The target is a DUF4158 domain-containing protein from Pseudomonadota, or possibly one domain of it. Its site combines an exposed stretch of loop backbone with a largely hydrophobic helical surface bordered by charges. All structures and binding effects here were computed, not measured.

Target sequence: MSRMNILNKSERQMFDDPPVFNSVERKRFFNFPNSLKEKAATLRKPSTKVGFLLACGYFKAAKKLFRPEVFHQNDIGYVARSLNLESKQFASEHYVQSTRHWHQEIIMEFYGYRRFDETSLQIIEHEISSMMRSQLKPKLIFWRCLDILNIN

Starting minibinder: VIKYAIGDGAEFFRKLSKFLLRELKRLRKRMKKSGKKSKKRKKLIKAAEKLIKKAEKILDDKDAKKDDLRDLFFELLDLAIDMIAAENKDDD

Structure prediction before any mutation:
Amino acid sequence: MSRMNILNKSERQMFDDPPVFNSVERKRFFNFPNSLKEKAATLRKPSTKVGFLLACGYFKAAKKLFRPEVFHQNDIGYVARSLNLESKQFASEHYVQSTRHWHQEIIMEFYGYRRFDETSLQIIEHEISSMMRSQLKPKLIFWRCLDILNIN
Amino acid sequence: VIKYAIGDGAEFFRKLSKFLLRELKRLRKRMKKSGKKSKKRKKLIKAAEKLIKKAEKILDDKDAKKDDLRDLFFELLDLAIDMIAAENKDDD
């Protein structure tokens, strides 16, 4: 008999994919302070400019970073237009991993976050051990770990 | 106050699965060493042996997908919790 407390489809999408915005949310999360707009302006390629701001908005909303292949077309269009660019000028394959890594450091620093590292791993390991001893369900342990990392 | 971000999640699940694999190996070793016999303990030890082999295969694959790493995390966690429960119920 399986006791699997695996995430349902909705929960997996919340973790794996960028949030899906309505028009109000899109305006809210892609409304950037001048420092981020100025950073985007210093970048050369349209895919890098649009990708950076998309990553900023998604991080603001979800505290997570996503691969450019899963960025939503409506959001690409919205951000591109705000830069006086066309959505077709964004190509996910042109927003390459090394550039994304550099941008992710900037984004995390701007929003006051550190990258998950050895120190954060030790904190989470300790908390998981405690929760396992307390017999919490696996799904609850997972969500508690995310809370510990993203709040406080 | 320090806040952390997990990125796209693949490395998060990989690191936590590695931690849980170590914990599962420790739990299996301790349960085998106790010498206590029960049908439940024997089943848990056998399940742990199978999951350890599966986990090592997945974690040795540098190209393992996030979905597989996430599923592995939950499998390891669920079994570790069951093994801890079995130990707590019987000290002798």

The binder's N-terminal loop lay along target Arg114, Phe116 and Leu149, while its first and third helices covered target Phe15, Ile128, Met132 and Phe142. Each mutant was compared with the reference, the best design up to then.

## Mutant 1

Tyr4Trp with Asp82Asn was predicted to bind on par with the reference. The larger ring kept the loop's contacts and added target Ile123, to no apparent benefit. Position 82 made no lasting contact either way.

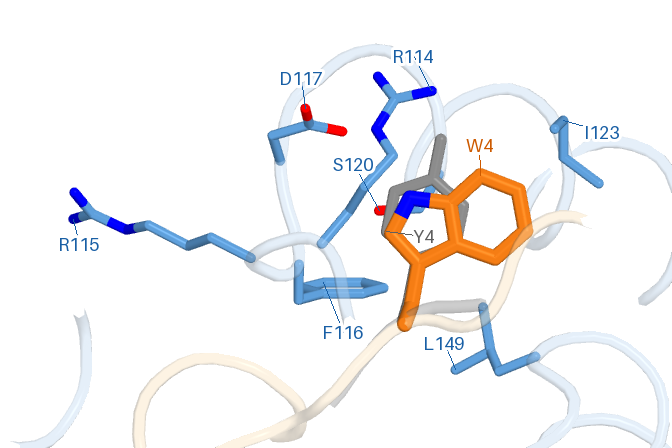
Tyr4Trp near target Arg114, Ile123 and Leu149, with the old side chain gray, the new one orange and target residues blue. The close-ups each come from a single predicted structure, whose polar contacts are dashed; the discussion ignores those that don't recur across predictions.

## Mutant 2

Leu16Lys with Leu20Trp was a large predicted downgrade. These first-helix leucines had covered target Ile124, Ile128 and Met132, and the mutant could not be placed reliably. Burying a charge, adding bulk, or both may have spoiled the fit.

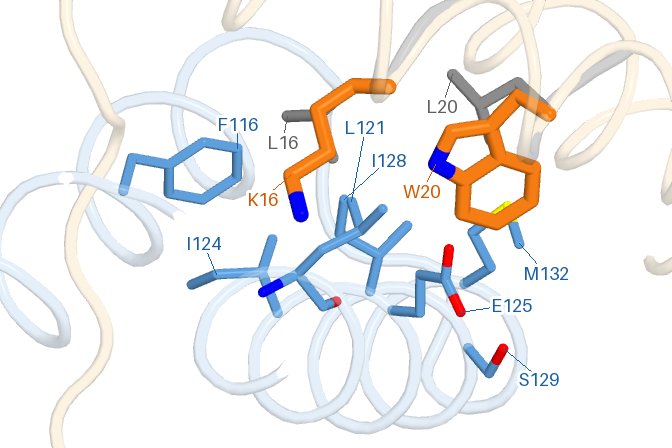
Leu16Lys and Leu20Trp, laid onto the earlier pose, near target Ile124, Ile128 and Met132.

## Mutant 3

Given Lys3His, Gly7Ile and Arg70Met, binding was expected to improve. In the loop, His3 added target Asn150, and Ile7 packed against target Leu65, Met108 and Arg115, where glycine had offered little. On the third helix, Met70 traded a salt bridge with target Asp16 for packing on target Leu7 and Phe15. It also removed a positive charge beside target Arg12, which now paired with binder Asp67 and Asp71. Any of these could have helped, and all three edits entered the reference.

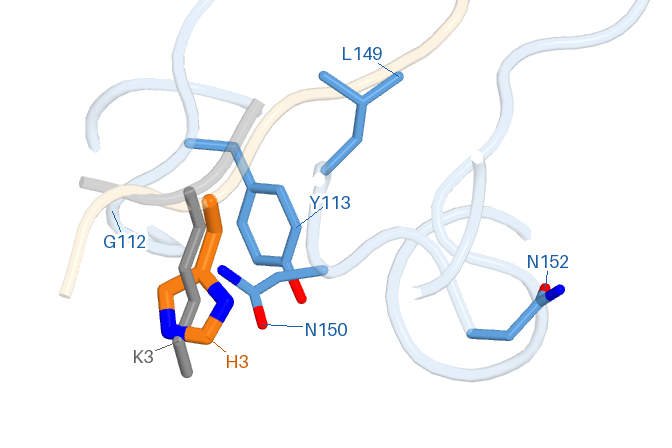
Lys3His near target Tyr113 and Asn150.

## Mutant 4

The Tyr4His, Glu75Gln mutant was predicted to bind about as well as the reference. His4 kept tyrosine's contacts and hydrogen-bonded to target Ser120, while Gln75 met target Met4. Neither addition appeared to matter.

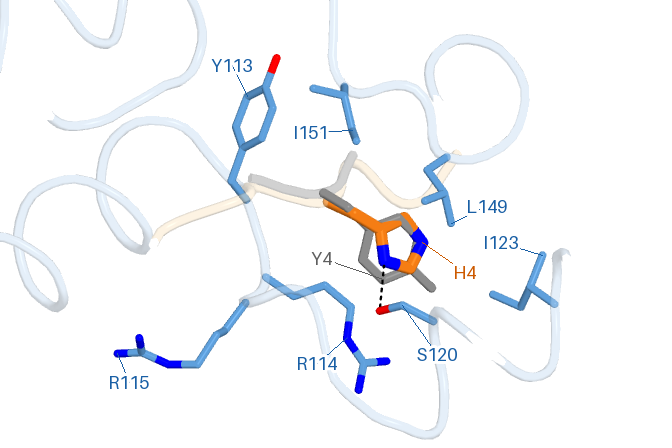
Tyr4His near target Arg114, Ser120 and Leu149.

## Mutant 5

Phe13Ile with Ala85Gln was modelled as a poorer binder. On the first helix, Phe13 had spanned target Phe15 and Phe142, but isoleucine reached only Phe142. That loss plausibly outweighed Gln85's closer contact with target Gln135, though neither edit was tested alone.

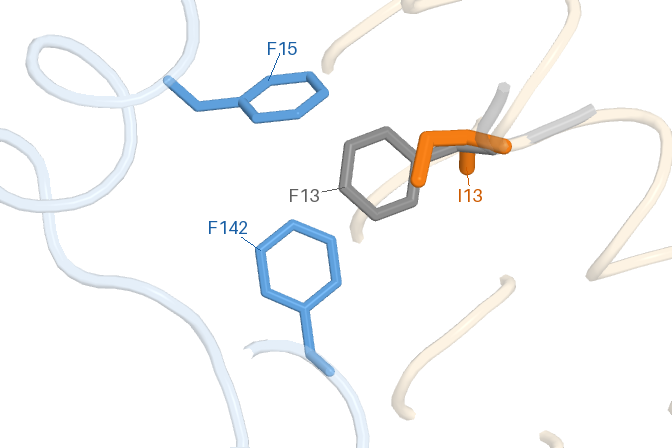
Phe13Ile near target Phe15 and Phe142.

## Mutant 6

His3Tyr with Lys15Leu was neutral for predicted binding. Tyr3 preserved histidine's contacts, suggesting either ring would serve. Leu15 stayed on target Phe116 and exchanged target Leu121 for Asp117.

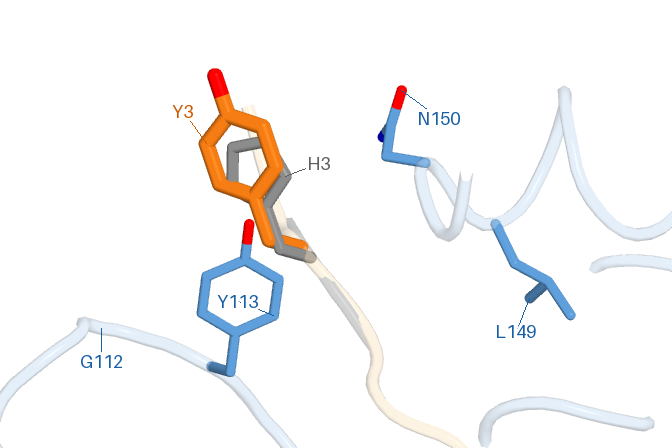
His3Tyr near target Tyr113 and Asn150.

## Mutant 7

With Ala5Gln, Ile7Ala and Lys66Met, expected binding diminished. Gln5 kept its backbone bonds but put a longer, polar group against target Phe59 and Met108. Ala7 surrendered most of isoleucine's packing. Met66 reached target Phe15 but lost the salt bridge to target Asp16 and the hydrogen bond to target Arg12's backbone. Each was a plausible cost.

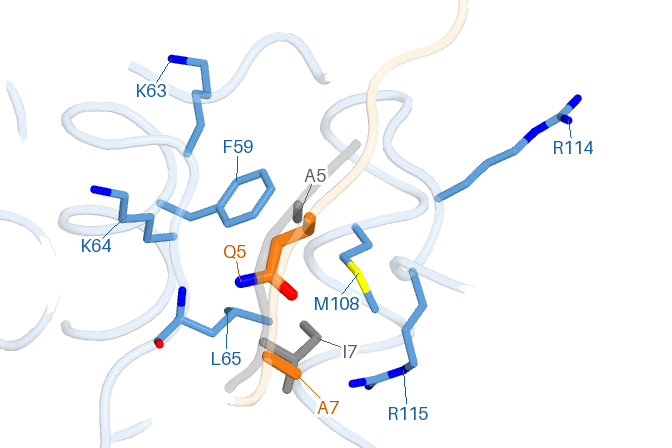
Ala5Gln and Ile7Ala near target Phe59, Leu65 and Met108.

## Mutant 8

The Gly9Pro, Phe74Met mutant was predicted to bind the target better. Pro9 rested on target Phe15, which glycine had only grazed, and may have stiffened the start of the first helix. Flexible Met74 kept target Leu7, Pro138 and Phe142, exchanging target Ile6 for Asn5 and Lys139. Both edits were carried forward, their shares unresolved.

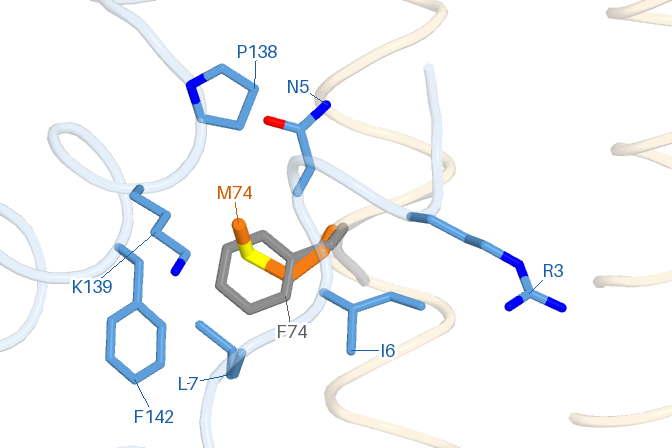
Phe74Met near target Leu7, Pro138 and Phe142.

## Mutant 9

Tyr4His, Asp67Arg and Leu77Val were predicted to give a poorer binder. Arg67 replaced repulsion from target Asp16 with a salt bridge, but sat against positive target Arg12. The shorter Val77 lost target Met132 and Ile141. Since His4 had been tolerated earlier, suspicion fell on these third-helix edits.

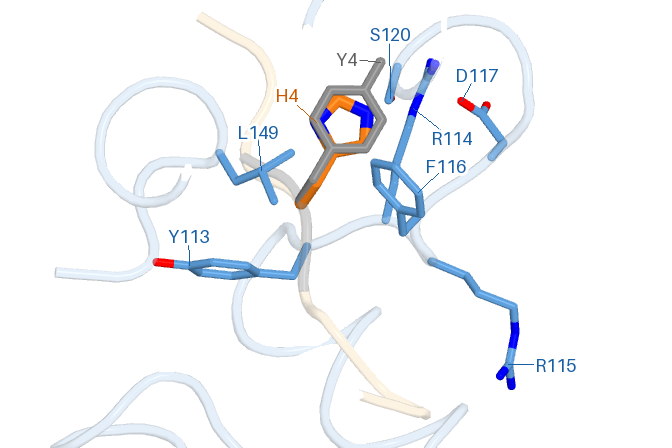
Tyr4His near target Arg114, Ser120 and Leu149.

## Mutant 10

Reverting with His3Lys, Pro9Gly and Met70Arg was a large predicted downgrade. Lys3 lost target Asn150, and Gly9 lost target Phe15. Arg70 regained target Asp16, but left target Phe15 and Phe142 and again faced the like charge of target Arg12. Evidently, restoring that salt bridge could not offset the combined losses.

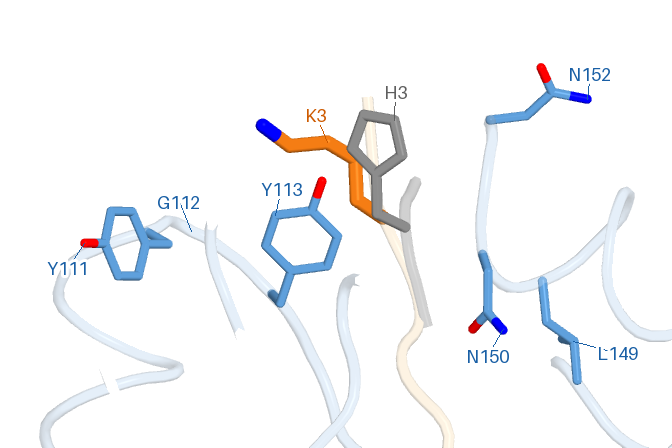
His3Lys near target Tyr113 and Asn150.

## Mutant 11

Given Phe13Leu and Leu16Tyr, expected binding fell sharply. Leu13 lost target Phe15 and scarcely reached target Phe142. Tyr16 touched more of the target, adding Phe116, Leu121 and Glu125, but its bulk and hydroxyl may have suited this hydrophobic patch poorly.

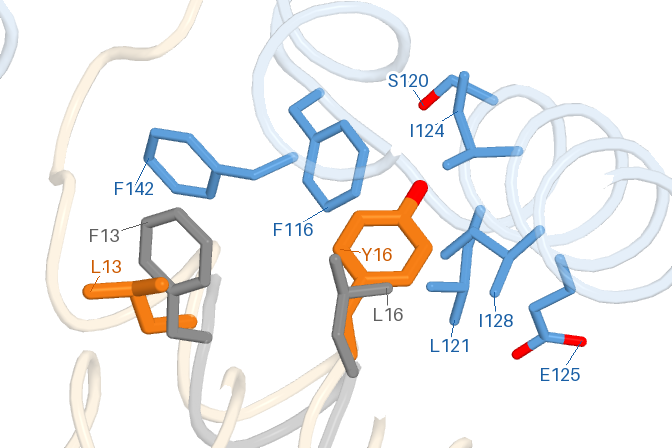
Leu16Tyr and Phe13Leu near target Ile124, Ile128 and Phe142.

## Mutant 12

The Leu77Lys, Asp78Glu mutant was computed to bind about as well as the reference. Lys77 lost target Met132, but still lay along target Pro138 and Ile141 and hydrogen-bonded to the proline's backbone. Its long hydrocarbon stem may have stood in for leucine as valine could not. Glu78 dropped a hydrogen bond to target Asn5.

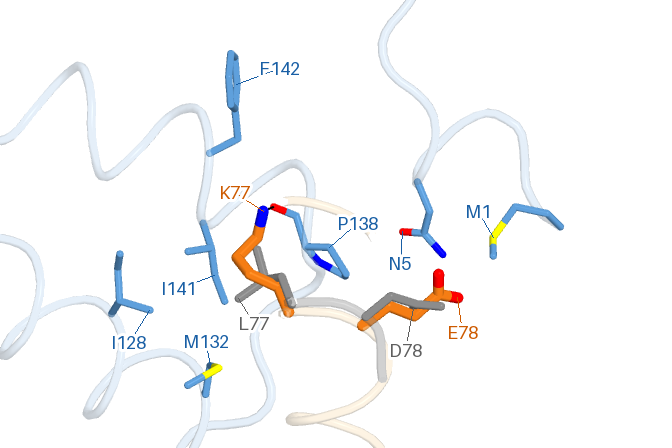
Leu77Lys and Asp78Glu near target Asn5, Pro138 and Ile141.

## Mutant 13

Tyr4Gly with Ile81Val was modelled as a better binder. Gly4 lost the ring's packing but kept the backbone bond to target Leu149, while binder Ile2 moved from target Arg114 onto Ile123 and Ile148. Removing the ring may have made room for this. Val81 retained only target Met132, so its contacts did not explain the gain. Both edits joined the reference.

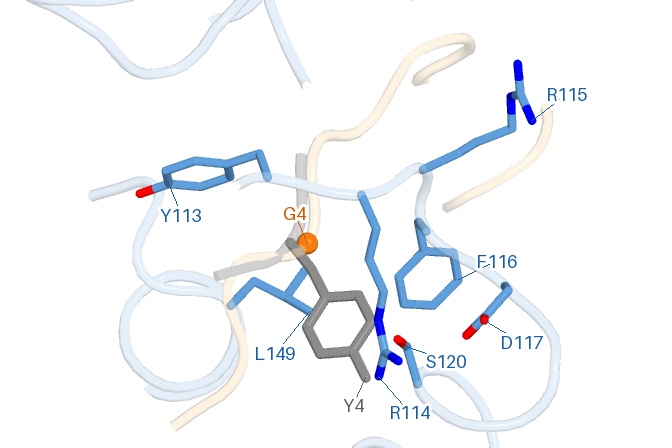
Tyr4Gly near target Arg114, Ser120 and Leu149.

## Mutant 14

Ile6Val with Phe13Trp was a large predicted downgrade. The loop appeared to slip by one residue: Val6 left target Phe15, Leu149 and Ile151 and took over binder Ala5's place against target Phe59 and Met108. Trp13 gained target Leu146 but, like the other replacements there, lost target Phe15. Either disruption could have been responsible.

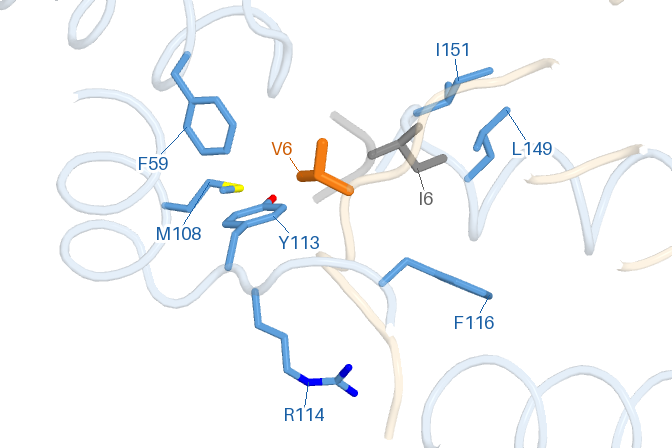
Ile6Val near target Phe59, Met108 and Leu149.

## Mutant 15

With Ile2Gln and Phe19Thr, expected binding diminished. Gln2 lost isoleucine's packing and the backbone bonds to target Ile148 and Asn150. On the first helix, Thr19 hydrogen-bonded to target Glu125 but no longer covered target Ile128. Polar groups seemed poor substitutes for this hydrophobic contact.

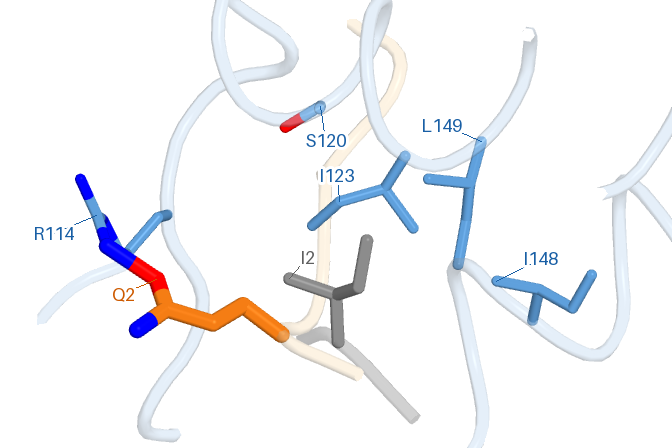
Ile2Gln near target Ile123 and Ile148.

## What the target wants

Mutant 13 was the best design, predicted to bind far better than the start and with a confidently modelled interface. It carried Lys3His, Tyr4Gly, Gly7Ile, Gly9Pro, Arg70Met, Phe74Met and Ile81Val.

Final sequence: VIHGAIIDPAEFFRKLSKFLLRELKRLRKRMKKSGKKSKKRKKLIKAAEKLIKKAEKILDDKDAKKDDLMDLFMELLDLAVDMIAAENKDDD

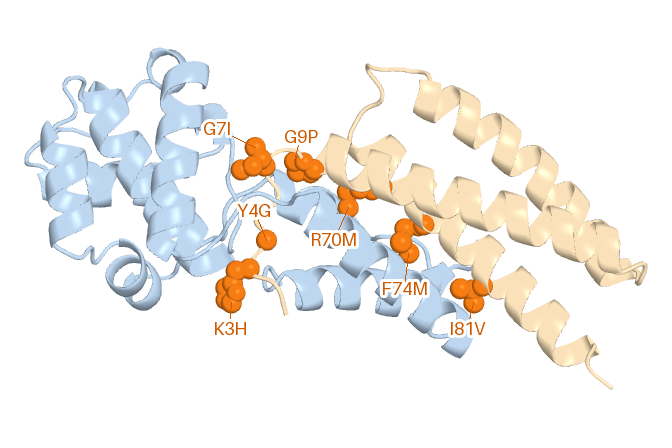
The final complex, with the target pale blue, the binder pale orange and side chains that differ from the start as orange spheres.

Although edits always came in groups, the predictions favored a consistent pattern. The binder's loop should pair with the backbone of target Arg114, Phe116 and Ile148 to Asn150, using isoleucines at 2, 6 and 7, a ring at 3 and small residues at 4 and 5. On the first helix, they favored Pro9 and Phe13 against target Phe15, and Leu16, Phe19 and Leu20 over target Ile124, Ile128 and Met132. On the third, they favored methionines at 70 and 74 around target Leu7 and Phe142, a side chain longer than valine at 77, and Lys66 and Asp71 paired with target Asp16 and Arg12.

They argued against positive charge at binder positions 67 and 70, replacing Phe13, charge or extra bulk at 16, and polar residues at 2, 5 and 19.